# Sequence changes in a minibinder against a hemerythrin-like protein

The target was a hemerythrin-like domain-containing protein from Acidobacteriota.

Target sequence: MRDPKGAVLALMLACGPLGAWSPRIHEAQTAKAVRLLPRDLAALLRAHPQALLEGARGVANDQPPTVEQVEAQFRTILRLSEEHRRPEDIVRDLGVLAHMVQLLTDPSATEGLSPLRESFEAYADEHQAHLLVTQEPYWAATGSLDPGPALRRFLATKLDRHRRLREHFNEETGRRIGPWDDLSLPFAQLQLAFSNGVHATANLWILAWRAAGDQWESPSQP

Starting binder sequence: MSELEKLTEELLKEVDKEYKKRKKNGDSYSDLMIAMYQLKRILKALKDDNTDRAASGYKGVREFFD

Here is the predicted structure of the unmutated complex.
Amino acid sequence: MRDPKGAVLALMLACGPLGAWSPRIHEAQTAKAVRLLPRDLAALLRAHPQALLEGARGVANDQPPTVEQVEAQFRTILRLSEEHRRPEDIVRDLGVLAHMVQLLTDPSATEGLSPLRESFEAYADEHQAHLLVTQEPYWAATGSLDPGPALRRFLATKLDRHRRLREHFNEETGRRIGPWDDLSLPFAQLQLAFSNGVHATANLWILAWRAAGDQWESPSQP
Amino acid sequence: MSELEKLTEELLKEVDKEYKKRKKNGDSYSDLMIAMYQLKRILKALKDDNTDRAASGYKGVREFFD
Repeated sequence: MRDPKGAVLALMLACGPLGAWSPRIHEAQTAKAVRLLPRDLAALLRAHPQALLEGARGVANDQPPTVEQVEAQFRTILRLSEEHRRPEDIVRDLGVLAHMVQLLTDPSATEGLSPLRESFEAYADEHQAHLLVTQEPYWAATGSLDPGPALRRFLATKLDRHRRLREHFNEETGRRIGPWDDLSLPFAQLQLAFSNGVHATANLWILAWRAAGDQWESPSQP
Repeated sequence: MSELEKLTEELLKEVDKEYKKRKKNGDSYSDLMIAMYQLKRILKALKDDNTDRAASGYKGVREFFD
């Protein structure tokens, strides 16, 4: 007798990323996060756009990471800096860090909301050009460069906004219930989640840069 | 200006006041900025006499903070 659960699992693994943010949304969040950076850090990332995009596109089987896994990536970036690795290598791993934290700010990563994954991803793609980036406090202003506590505090203040979202889709089919226009709860939630991904990305990059002693070189000035 | 327009503008002022308080204290305020965007869209809908859109907007803002 054939094992249908094994066939379904193998198919899901073969279908690539399972996160709600599409590669296009990850790239948009990453690009907007560059705009929030100090000039020298932004210049470094803009000098290596392909490396940044390679990292930000992510890996197959895009499962939301733990905070500990984000911390491990953060430490990898610092190790590359201590080893004086090429700027492209550092920028690529900053892109990986961006992709990871953006998965954590995706509403579909919240327990009980995974059934809306495809519907919310399509919705985000429909509205990507109209999303505004809000403002938030700078994490390093607290005086700590420790990424774990900062990220946990940030996520804790955001996750409560997700719980009413399940009322707006059928949990068995993923179909949308009611209006999903630009005044609806799903839109407000998309707007917040998109901005959270941008802000978490920029702040982790700034913490890593500061923890490395601001010593990643910008491109040579002509 | 209608009664609903006046109430919407007063809600905007109250949210803006809390936004400024959180900003001063270094507390997270992005949700309040989204609420202000939504209330501005509701105000636009009321000025356009689109009552159904405005009612939908109030429901969405209430749910966002509930």

All structures and binding effects described here are computed predictions, not experimental measurements.

1. The first variant carried G57T, in helix 3 of the binder, where the glycine had only grazed target L183. Predicted affinity was far lower than for the starting design. The threonine packed against L183 and hydrogen-bonded to its backbone, but binder Q38 lost its own bond to that backbone and binder E63 came away from target L185. A side chain here may have crowded the target loop that holds L183.

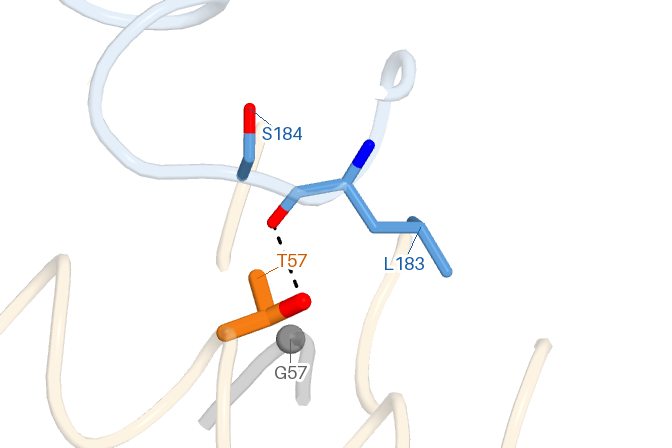
G57T beside target L183 and S184, with the old residue in gray, the new one in orange and target residues in blue. Only one of the repeated predictions is pictured each time, with dashes for its possible hydrogen bonds; only those that persist from model to model count as bonds in the text.

2. G57E placed a longer, acidic side chain at the same lightly contacting glycine. The modelled interaction got weaker. The glutamate lay against target L183 and S184, and binder Q38 made new contacts, but binder R41 gave up its salt bridge to target D182 and its packing on L183. Crowding again seemed plausible, perhaps compounded by bringing negative charge toward an acidic loop.

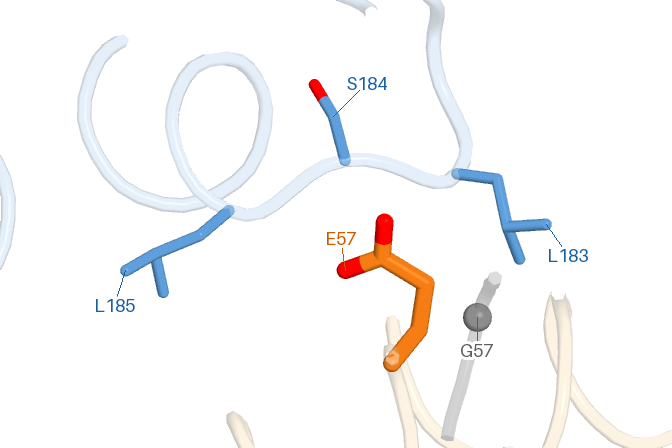
G57E with target L183, S184 and L185.

3. I42W enlarged a residue in binder helix 2 that had made only marginal contact with target L183. This variant was a poorer predicted binder than the starting design. The tryptophan packed on L183 and hydrogen-bonded to its backbone, while binder Q38 lost its bond there and binder I34 lost contact with target A188. The large ring probably gained its place at the expense of its neighbors.

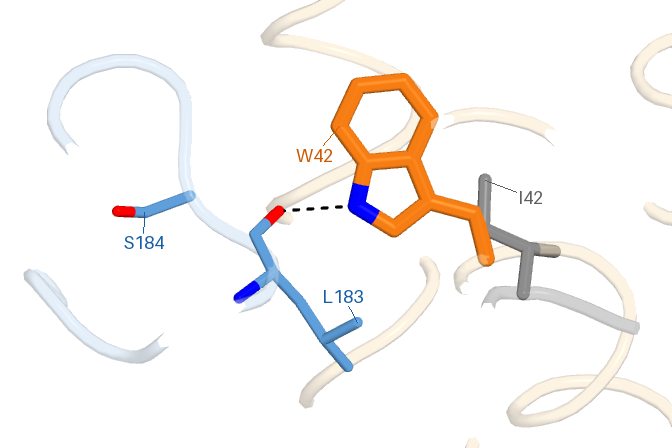
I42W with target L183 and S184.

4. I34T and Y37Q made two positions in binder helix 2 more polar. The isoleucine had nestled among target T134, A188, Q191 and L192, and the tyrosine had rested on target L132. The pair scored below the starting design in predicted binding. The threonine retained only A188, and the glutamine traded L132 for a hydrogen bond to Q191. Lost nonpolar packing was the likely cost, although the share of each change was unresolved.

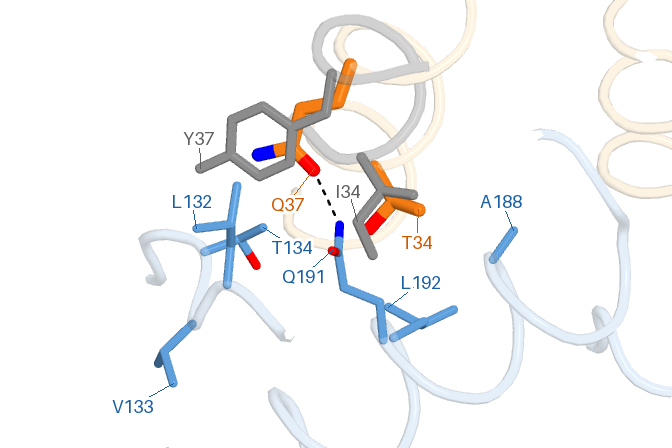
I34T and Y37Q with target L132, T134, A188, Q191 and L192.

5. S28Q and D31Q were introduced together. In the binder loop before helix 2, S28 had hydrogen-bonded to target E136 and K158, while D31, within the helix, had formed a salt bridge with target R161. Predicted affinity was essentially unchanged. Binder Q28 leaned on E136 and bonded to target T157, and binder Q31 both packed against R161 and hydrogen-bonded to it. The replacement contacts apparently made up for the originals.

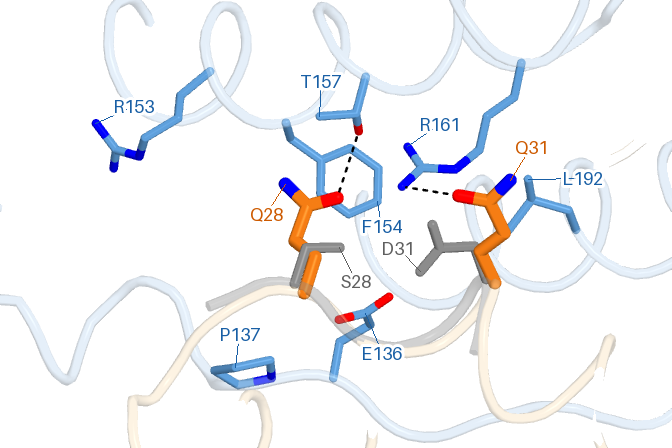
S28Q and D31Q with target E136, T157 and R161.

6. G57F put an aromatic ring on the binder glycine that skirted target L183. The modelled interaction was weaker than that of the starting design. The phenylalanine spread over target D181, L183 and S184, and binder D31 gained a salt bridge to target K158, so the contacts offered little explanation. With polar, acidic and aromatic replacements all unfavorable, limited room was a likelier cause than any particular chemistry.

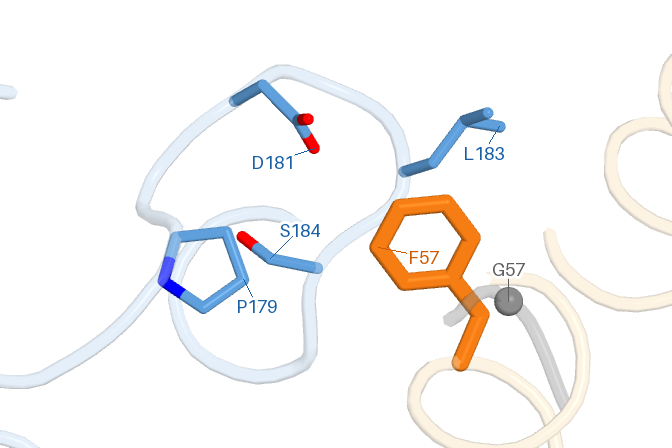
G57F with target D181, L183 and S184.

7. R53L and E63D both altered binder helix 3. R53 had paired with target D182 and lain against target L183. E63 had packed on target R164 and L185, formed a salt bridge with R164 and hydrogen-bonded to target H168, despite the like charge of target E167 nearby. Together the changes lowered predicted affinity. The leucine kept L183 but could not form the salt bridge, and the shorter aspartate kept R164 and L185 but no longer bonded to H168. Either loss could have been responsible.

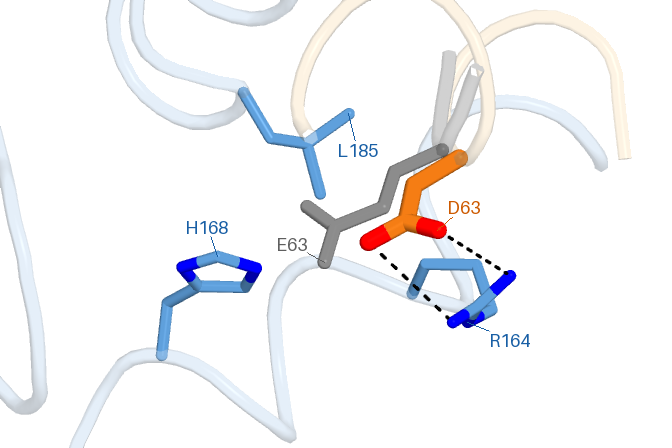
E63D, one of the two changes, with target R164, H168 and L185.

8. E63H alone replaced the binder glutamate that engaged target R164, H168 and L185. The result was a poorer predicted binder. The histidine stayed on L185 and hydrogen-bonded to target Q189, but the links to R164 and H168 disappeared, as did the packing of binder I34 on target A188. This suggested that the glutamate's charge and reach outweighed any repulsion from target E167.

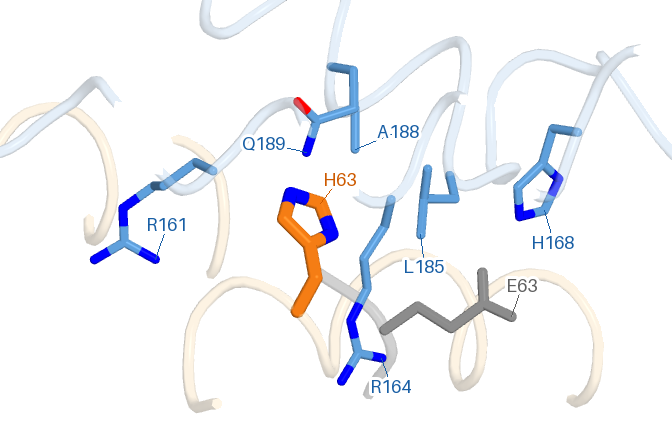
E63H with target R164, H168, L185 and Q189.

9. S28K lengthened the binder loop serine that had bonded to target E136 and K158, and gave it a positive charge. The variant scored about level with the starting design in predicted binding. The lysine formed a salt bridge with E136, ran along target F154 and T157, and hydrogen-bonded to target N196, while binder S30 lost its bond to K158. Gains and losses may have cancelled, or the site may simply have been permissive.

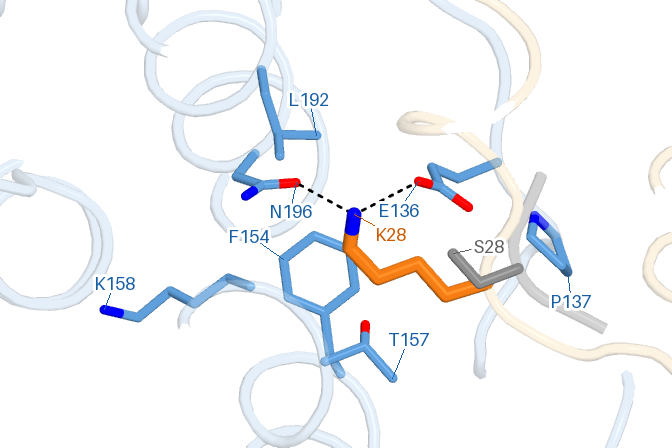
S28K with target E136, F154, T157, K158 and N196.

10. Y37V and R53F changed the binder tyrosine resting on target L132 and the binder arginine that contacted target D182 and L183. The modelled interaction weakened. The valine still reached L132, and the phenylalanine packed on target D181 and L183, but neither position 53 nor binder R41 now formed a salt bridge with D182. Leaving that aspartate unpaired was a plausible cause, though an effect of the valine could not be excluded.

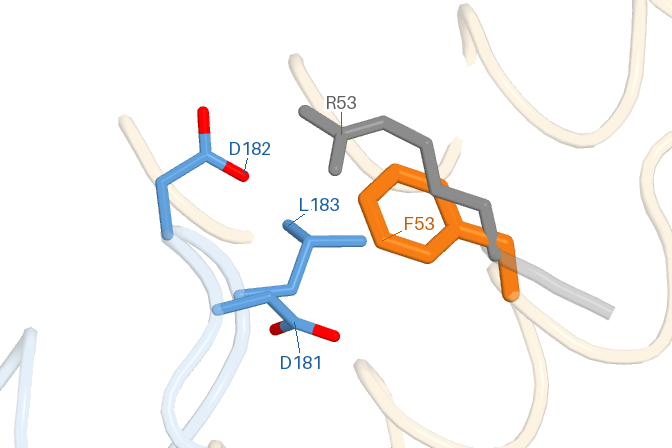
R53F, one of the two changes, with target D181, D182 and L183.

11. G26M and G57K replaced two binder glycines, the first in the loop just brushing target P137 and the second at the edge of target L183. Predicted affinity fell far below that of the starting design. The methionine made only glancing contacts. The lysine packed on L183 and paired with target D181, but binder R53 lost its salt bridge to target D182 and binder Q38 lost its bond to the L183 backbone. The result fitted crowding at position 57, although G26M may also have contributed.

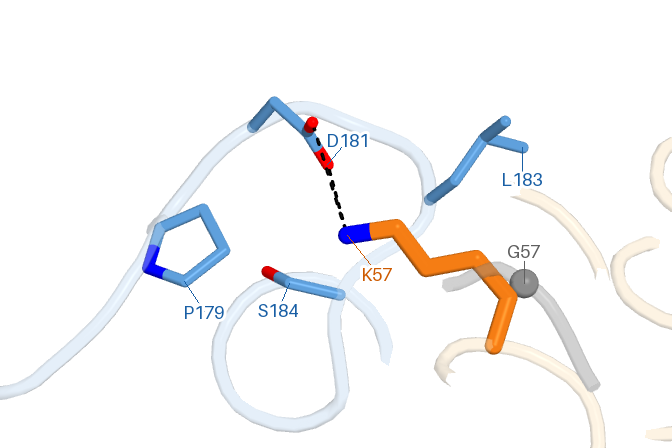
G57K, one of the two changes, with target D181, L183 and S184.

12. Y19F removed a hydroxyl from a residue in binder helix 1 that had scarcely reached target Q135. It was combined with G60A in helix 3, where the glycine had sat loosely over target L183, S184 and L185. The modelled interaction got stronger, and both changes were carried forward in the best design so far. The alanine packed on S184 and L185, the phenylalanine had no lasting target contact, and binder Q38 lost its bond to the backbone of target D182. The added methyl group may have filled a small gap and steadied the helix, but neither change was tested alone.

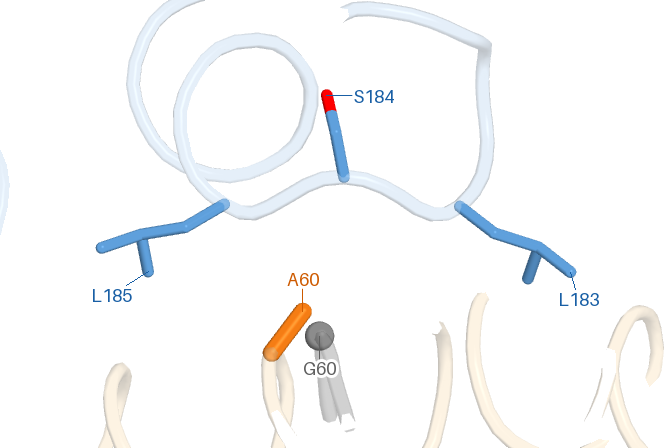
G60A, one of the two changes, with target L183, S184 and L185.

13. Y37L, made on this new background, exchanged the binder tyrosine lying on target L132 for a smaller nonpolar residue. Predicted affinity was about the same as for the best design so far, and the tyrosine was retained. The leucine made only slight contact with L132, which suggested that close aromatic packing there was dispensable.

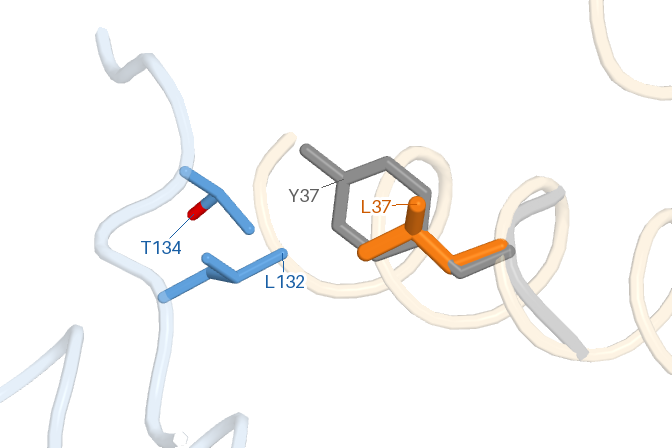
Y37L with target L132 and T134.

14. K23F replaced a lysine in binder helix 1 that had been only fleetingly in touch with target Q135. This variant was a better predicted binder and became the best design so far. The phenylalanine made no persistent contact with the target. Elsewhere, binder I42 settled against target L183 and binder S30 stopped packing on target T134. The contacts did not clearly explain the gain, which may have arisen indirectly through the binder's own fold.

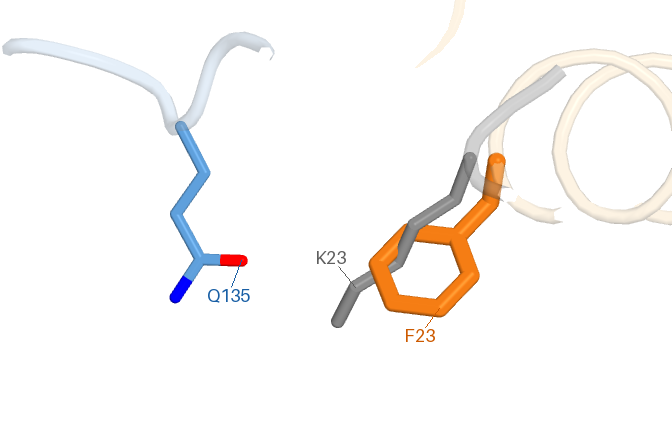
K23F with target Q135.

15. G26A and M33S changed the binder loop glycine lying at the fringe of target P137 and R153, and the helix 2 methionine that packed on target T134 and Q135. In predicted binding, the variant scored below the best design so far and was not kept. The alanine remained marginal to P137, and the serine held T134 but lost Q135. Reduced packing at position 33 or lost flexibility at position 26 could each have accounted for the decline.

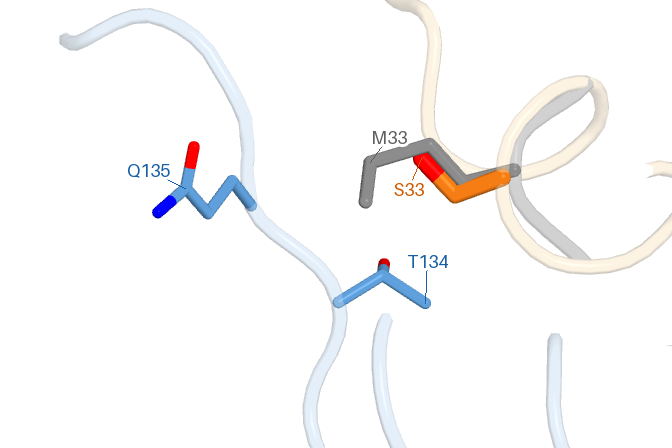
M33S, one of the two changes, with target T134 and Q135.

The best design overall was variant 14, which carried Y19F, K23F and G60A and had higher predicted affinity than the starting design.

Final binder sequence: MSELEKLTEELLKEVDKEFKKRFKNGDSYSDLMIAMYQLKRILKALKDDNTDRAASGYKAVREFFD

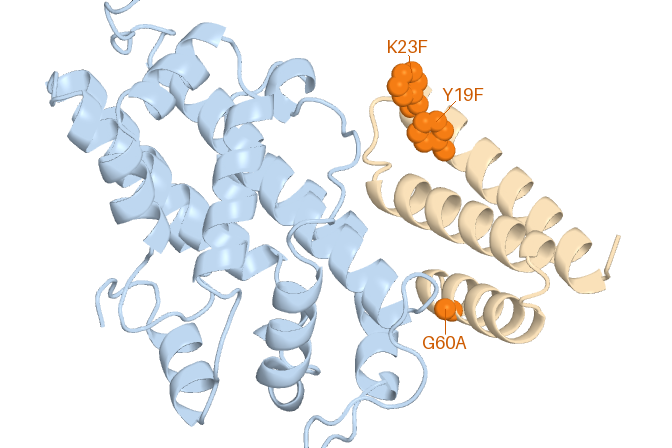
The final complex, with the target in pale blue, the binder in pale orange and side chains that differ from the start as orange spheres.

The predictions favored a binder with a nonpolar center flanked by complementary charges. Binder I34 and F64 covered the target helix around A188 and L192, while binder Y29, S30 and M33 lay along the target loop from T134 to P137. Of these, only I34 and M33 were varied, each in an unfavorable pair that made it smaller and polar. At the flanks, the models preferred a long acidic residue at binder position 63, facing target R164 and H168. They also appeared to prefer arginine at binder position 53, facing target D181 and D182, although it too was replaced only in pairs.

Near target L183 to L185, the favored binder residues were small, with glycine at position 57 and alanine at position 60, the latter gained alongside Y19F. Phenylalanine suited binder position 23 without a steady target contact. Binder position 28 tolerated longer polar residues, position 31 accepted glutamine alongside S28Q, and position 37 accepted leucine. The predictions argued against any of the tested side chains at position 57, tryptophan at position 42 and histidine at position 63, all of which made new contacts yet appeared in poorer predicted binders.